Engineer: The target is a bacterial ribonuclease H, with this sequence: MYILNQNVIEIYTDGSCHNNYNIGAWASILLVANKKTIFKGTVQNTTHNRMELLAVIKAIEFSNENYKHSLLKIYTDSQYVFRIPERMEKLKKNNFHTKKGIPLHNNDLVQILIRQIEENTIEFIKVKAHQKTESDNINYNTEVDKIARQAVRDVVKNTY

The starting design is a 90-residue minibinder: MPKIPKTSPKQVKLFKEIASEVSYFTKERLKKIKKKLLKEFSVKELKELASYFKKDENVEKYVKKYGLGPKDLKYLYRMRNILILVVEIL

How does it sit on the target?

Analyst: Every structure and outcome here comes from computational prediction, with no laboratory measurement behind it. The binder's fifth helix supplies most of the interface. Its Tyr77, Arg78, Arg80 and Asn81 meet target loops around Asn7, His69 and Asn120. Further along, its Ile84 and Leu85 lie against the target's strands at Leu71, and its Glu88 forms a salt bridge with target Lys73. A binder loop carrying Tyr24 and Phe25 also makes contact, as does Lys54 in the third helix.

Engineer: Binder Leu85 rests against target Leu71 and Glu123. Does changing leucine 85 to phenylalanine reduce the binder's affinity?

Analyst: Yes, it sharply reduces predicted affinity. The variant has no reliable placement on the target, so its contacts can't be read. The rigid ring may be too bulky for the space between helix and strands.

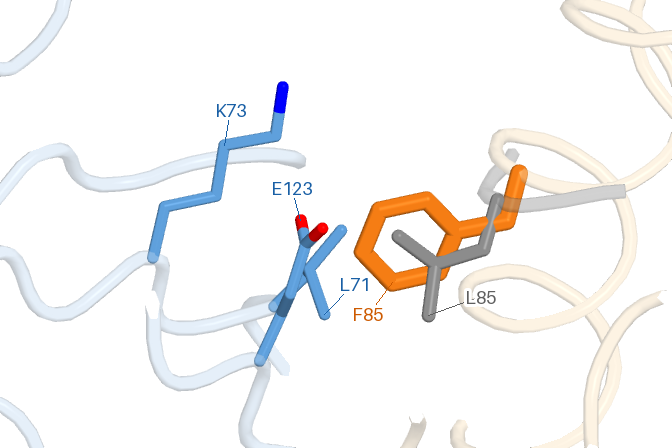
Leucine 85 to phenylalanine, with the old side chain in gray, the new one in orange, and target Leu71, Lys73 and Glu123 in blue. Throughout, dashed lines are the polar contacts of just the one model drawn; the text counts only contacts that most of the models share.

Engineer: Binder Arg80 lies against target Asn7 and hydrogen bonds to the backbone of target His69. Does arginine 80 to glutamate cost us anything in binding?

Analyst: Yes, much of the predicted binding is lost. Glu80 makes no lasting contact, binder Arg78 loses its bond to target Asn120, and binder Ile84 leaves target Val8. Glutamate is shorter and cannot donate a hydrogen bond to a backbone carbonyl, which probably loosens the helix.

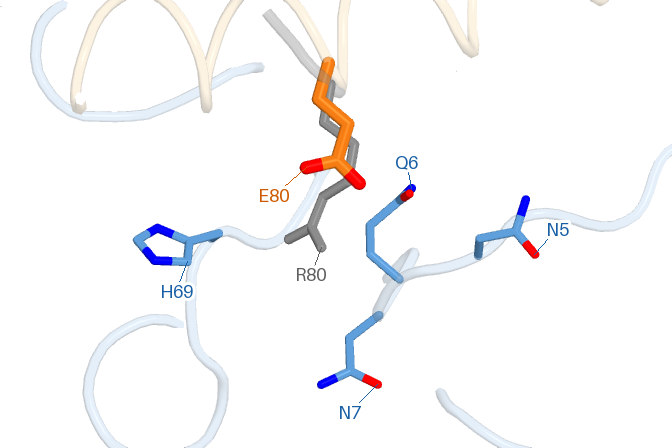
Arginine 80 to glutamate, beside target Asn5, Gln6, Asn7 and His69.

Engineer: Binder Lys54 bonds through its backbone to target Asn7, and binder Leu85 still touches target Leu71 and Glu123. Judge the variant combining lysine 54 to glutamate with leucine 85 to phenylalanine: does binding drop?

Analyst: Yes, modelled binding drops steeply, and no dependable pose emerges. Phe85 does that alone, so this says little about Glu54.

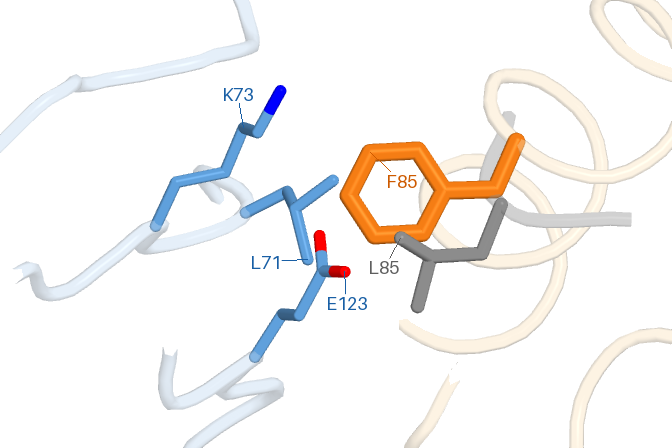
Leucine 85 to phenylalanine in the paired variant, near target Leu71, Lys73 and Glu123.

Engineer: Binder Lys71 has no stable target contact, while binder Arg78 bonds to the backbone of target Glu118 and Asn120. After lysine 71 to serine and arginine 78 to valine, does the binder attach better?

Analyst: No, it is predicted to attach less well. Ser71 also stays clear, and Val78 only grazes target Thr121. Losing arginine's reach and hydrogen bonds is the likelier cause, though the edits aren't separated.

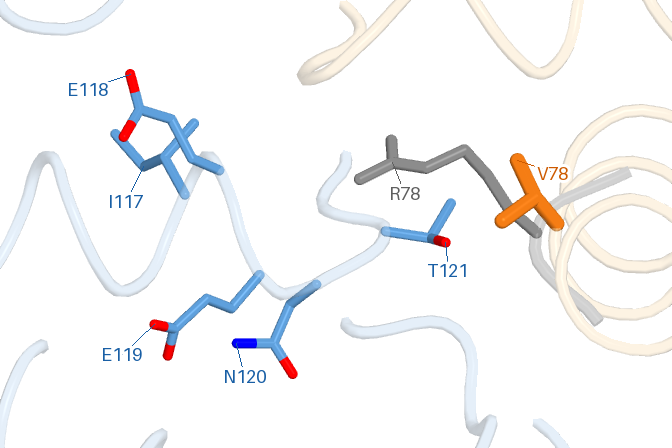
Arginine 78 to valine, with the target stretch from Ile117 to Thr121.

Engineer: Binder Phe25 leans on target Thr121, and binder Arg80 meets target Asn7 and His69. Does phenylalanine 25 to asparagine, with arginine 80 to glutamine, favour binding or disfavour it?

Analyst: It strongly disfavours it in the prediction, leaving the binder's position uncertain. One edit removes an aromatic surface and the other a long, positive side chain. Either or both could be responsible.

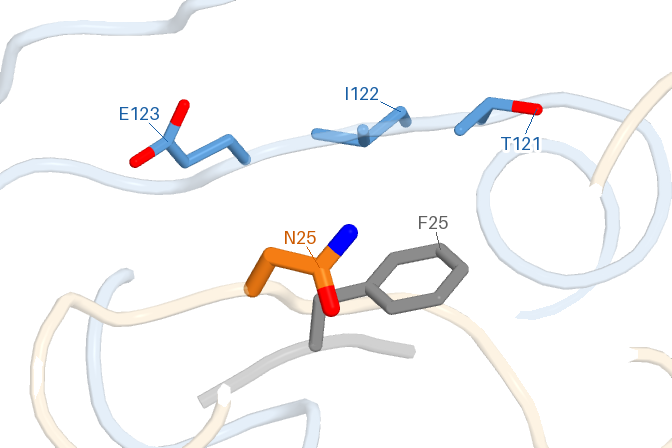
Phenylalanine 25 to asparagine, beside target Thr121, Ile122 and Glu123.

Engineer: Binder Lys54 holds target Asn7 only through a backbone hydrogen bond. Does lysine 54 to glutamine reduce affinity?

Analyst: No, it raises predicted affinity, and this variant becomes the parent, the design that further edits build on. Gln54 keeps the backbone bond and adds a side-chain bond to target Asn7. Amides can both donate and accept hydrogen bonds, and this pairing plausibly outweighs binder Arg78 losing its bond to target Glu118.

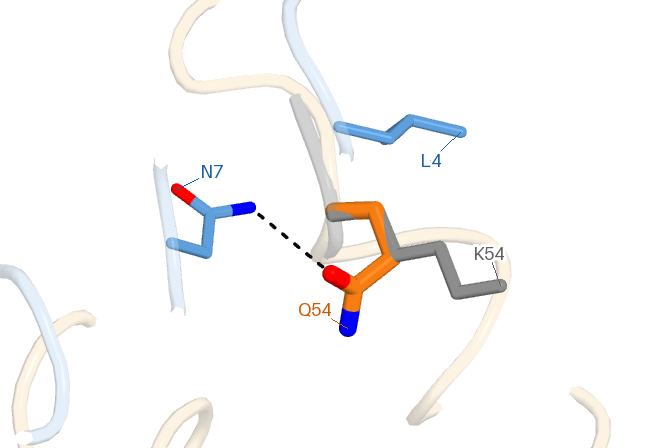
Lysine 54 to glutamine, near target Leu4 and Asn7.

Engineer: Binder Asn81 bonds to the backbone of target His69 and nestles against target Leu71 and Thr121. Does asparagine 81 to phenylalanine cost us any binding?

Analyst: Yes, the computed loss is large. Phe81 touches target Asn7, His69, Ser70, Leu71 and Thr121, and the binder loop gains contacts with target Glu123 and Phe124. But position 81 loses its hydrogen bond, and binder Gln54 and Arg80 lose theirs to target Asn7. The ring seems to disrupt a polar network that extra packing cannot replace.

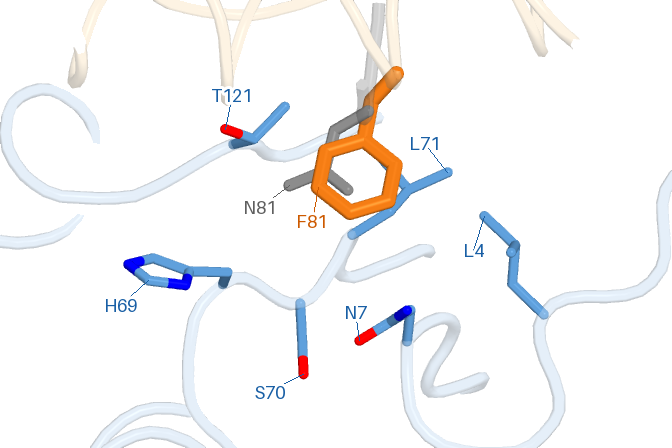
Asparagine 81 to phenylalanine, among target Asn7, His69, Ser70, Leu71 and Thr121.

Engineer: In this parent, binder Arg80 hydrogen bonds to both target Asn7 and the target backbone at His69. Judge arginine 80 to glutamate here: does binding drop?

Analyst: Yes, predicted binding drops a long way, this time without a trustworthy pose. Binder Gln54 apparently cannot make up for replacing arginine's hydrogen bond donors with an acid.

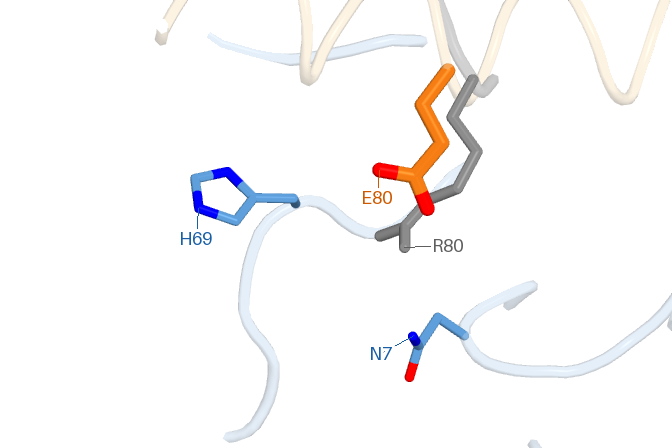
Arginine 80 to glutamate, with target Asn7 and His69.

Engineer: Binder Val22 has no regular target partner, and binder Tyr77 sits against target His69. After valine 22 to tyrosine and tyrosine 77 to phenylalanine, does the binder attach better?

Analyst: Yes, it is expected to attach better, and both edits join Gln54 in the parent. Phe77 keeps the contact with target His69, so the hydroxyl looks dispensable. Tyr22 finds no consistent partner, but its neighbour Ser23 now touches target Met88. The loop may settle differently, though neither edit can take sole credit.

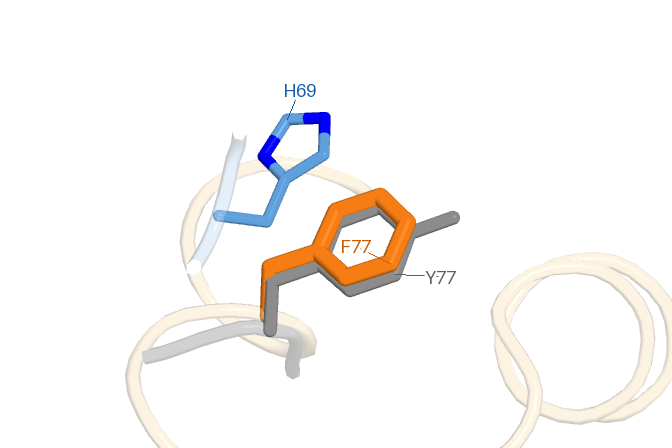
Tyrosine 77 to phenylalanine, beside target His69.

Engineer: Binder Phe25 now touches target Thr121 and pairs backbone to backbone with target Ile122, while binder Phe77 meets target His69. Does phenylalanine 25 to methionine, with phenylalanine 77 to serine, favour binding or disfavour it?

Analyst: It heavily disfavours modelled binding, and the complex has no convincing arrangement. Flexible methionine and small serine may be poor substitutes for flat rings, but their effects can't be told apart.

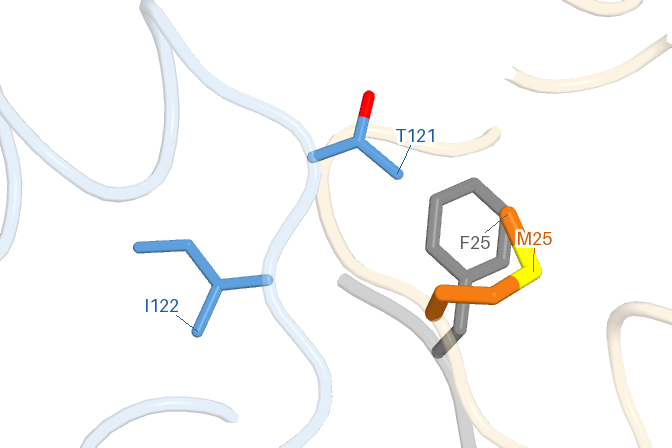
Phenylalanine 25 to methionine, near target Thr121 and Ile122.

Engineer: Binder Arg78 bonds to the backbone of target Asn120, and binder Ile84 covers target Val8 and Leu71. Do arginine 78 to aspartate and isoleucine 84 to valine reduce affinity?

Analyst: Yes, they greatly reduce predicted affinity, with no reliable pose to inspect. Aspartate would put negative charge near target Glu118 and Glu119, and valine would cover less of a hydrophobic patch. Both are possible causes.

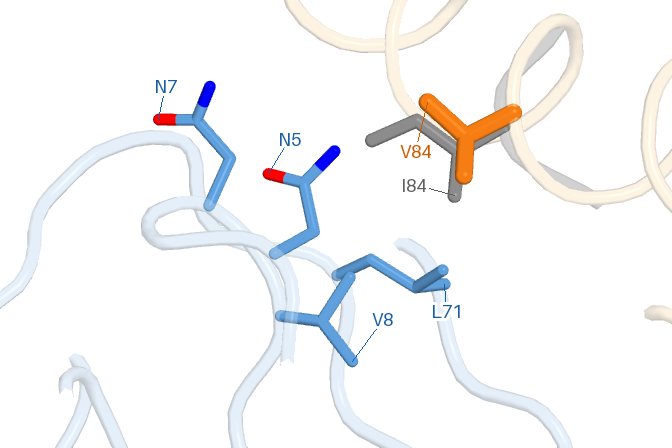
Isoleucine 84 to valine, with the variant laid onto the parent's pose beside target Asn5, Asn7, Val8 and Leu71.

Engineer: Binder Lys65, in the fourth helix, makes no sustained target contact. Does lysine 65 to glutamate cost us anything?

Analyst: No cost; predicted binding holds about level, and the parent keeps Lys65. Glu65 is also away from the target, which probably explains why the charge reversal is tolerated. Binder Ser23 loses touch with target Met88, to little apparent effect.

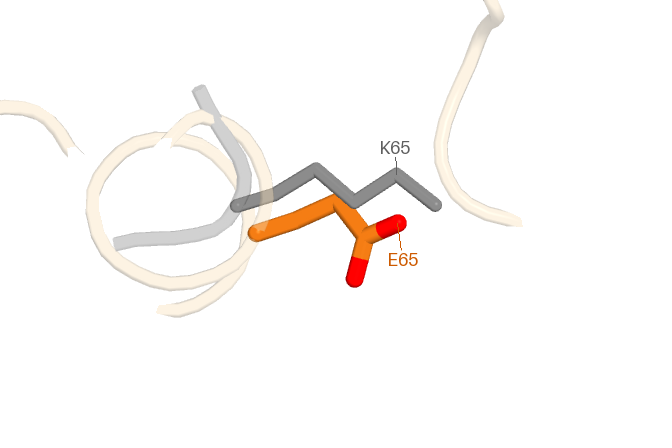
Lysine 65 to glutamate, with no target residue near enough to draw.

Engineer: Binder Tyr24 rests on Pro85 and Glu86 in a target helix, and binder Phe77 on target His69. After tyrosine 24 to isoleucine and phenylalanine 77 to histidine, does the binder attach better?

Analyst: No, it is predicted to attach far less well, and its placement is unresolved. Isoleucine lacks tyrosine's broad face, and histidine is smaller and more polar than phenylalanine, so packing could suffer at either site.

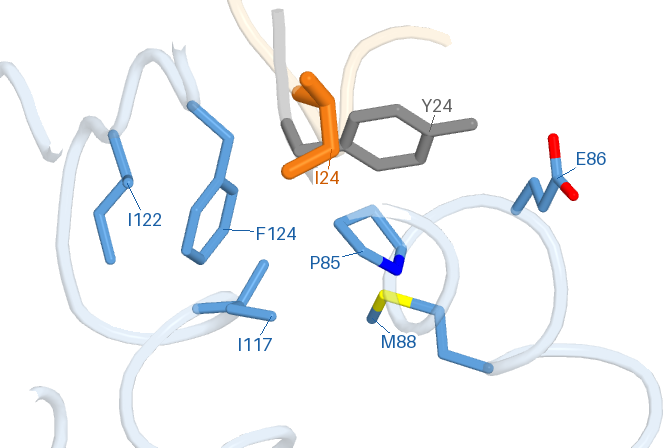
Tyrosine 24 to isoleucine, among target Pro85, Glu86, Met88, Ile117, Ile122 and Phe124.

Engineer: Binder Asn81 now bonds to the target backbone at His69 and Ser70, and binder Leu85 contacts target Leu71 and Glu123. Does asparagine 81 to leucine, with leucine 85 to phenylalanine, favour binding or disfavour it?

Analyst: It disfavours computed binding severely, giving no credible pose. Leucine cannot make asparagine's side-chain hydrogen bonds, but Phe85 is damaging by itself in the starting design, so Leu81's share is unknown.

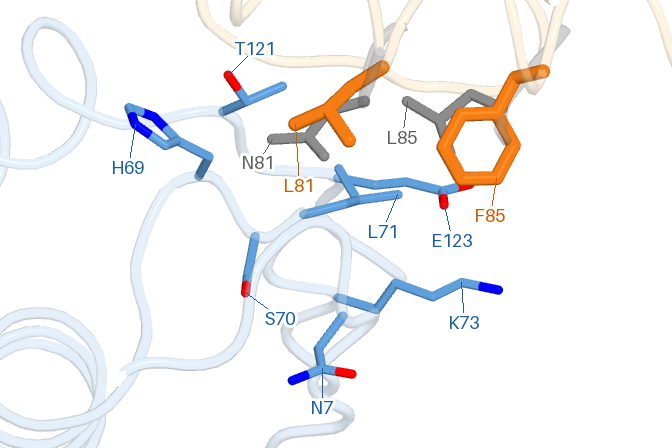
Asparagine 81 to leucine and leucine 85 to phenylalanine, near target His69, Ser70, Leu71, Thr121 and Glu123.

Engineer: Binder Phe77 has target His69 as its only partner. Judge the phenylalanine 77 to lysine variant: does binding drop?

Analyst: Yes, predicted binding drops. Lys77 fails to hold that contact, and binder Gln54 loses its bonds to target Asn5 and Asn7. Binder Phe25, Leu30 and Leu85 gain contacts on the target's strands, but these don't compensate. The ring probably helps seat the binder against the target's loops.

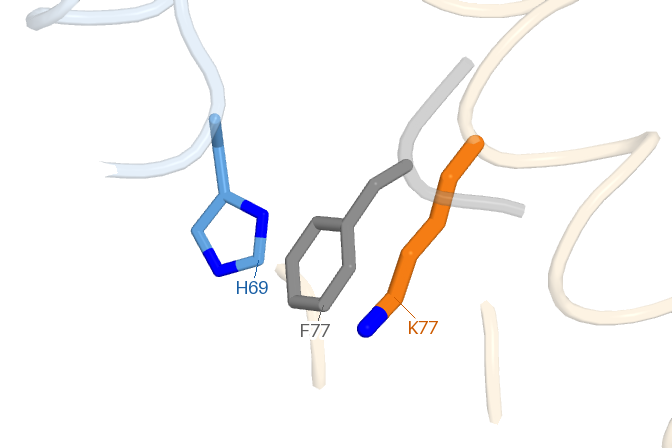
Phenylalanine 77 to lysine, beside target His69.

Engineer: Binder Tyr24 still lies on target Pro85 and Glu86. Does tyrosine 24 to tryptophan reduce affinity?

Analyst: No, it raises predicted affinity, and the variant becomes the parent. Trp24 keeps both contacts and also reaches target Met88, Ile117 and Phe124. Binder Ser23 leaves target Met88, touches target Glu118 and bonds to the target backbone at Ile117 and Ile122. The larger ring likely fills a hydrophobic hollow and steadies the loop along the target's strand.

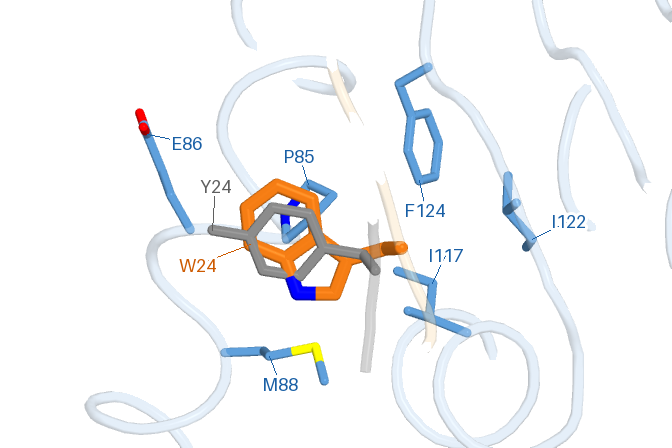
Tyrosine 24 to tryptophan, among target Pro85, Glu86, Met88, Ile117, Ile122 and Phe124.

Engineer: Which design comes out best overall?

Analyst: That one, which is predicted to bind far better than the start, with a confidently modelled interface. It carries valine 22 to tyrosine, tyrosine 24 to tryptophan, lysine 54 to glutamine and tyrosine 77 to phenylalanine: MPKIPKTSPKQVKLFKEIASEYSWFTKERLKKIKKKLLKEFSVKELKELASYFQKDENVEKYVKKYGLGPKDLKYLFRMRNILILVVEIL

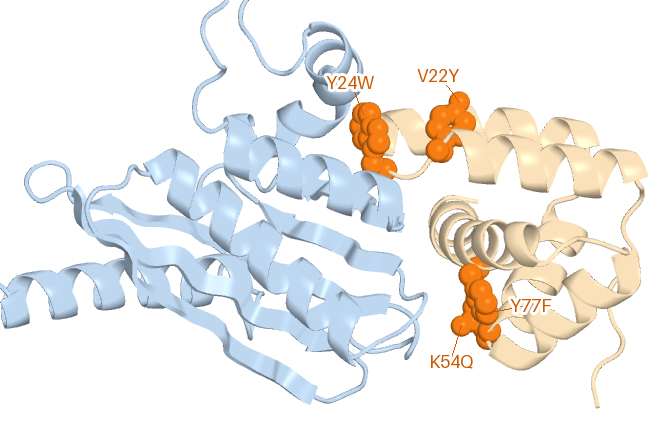
The final complex, with the target in pale blue, the binder in pale orange and the side chains that differ from the start as orange spheres.

Engineer: What does this target want from a binder?

Analyst: The predictions favour hydrophobic packing alongside hydrogen bonds to the target's backbone. In the binder loop, that means a large aromatic at 24, flanked by Ser23 and Phe25 pairing with the target strand. At binder position 54, they favour glutamine's amide beside target Asn5 and Asn7.

Along the binder's fifth helix, they favour a ring such as phenylalanine at 77, arginine at 80, a small amide at 81 and leucine at 85. Binder Phe25, Arg78 and Ile84 look worth keeping, though that evidence comes from paired edits. The contributions of binder Tyr22 and Glu88 are never isolated.

The predictions argue against lysine at 77, glutamate at 80, and phenylalanine at 81 or 85. They also warn against gaining packing at the expense of the hydrogen bonds around target Asn7 and His69.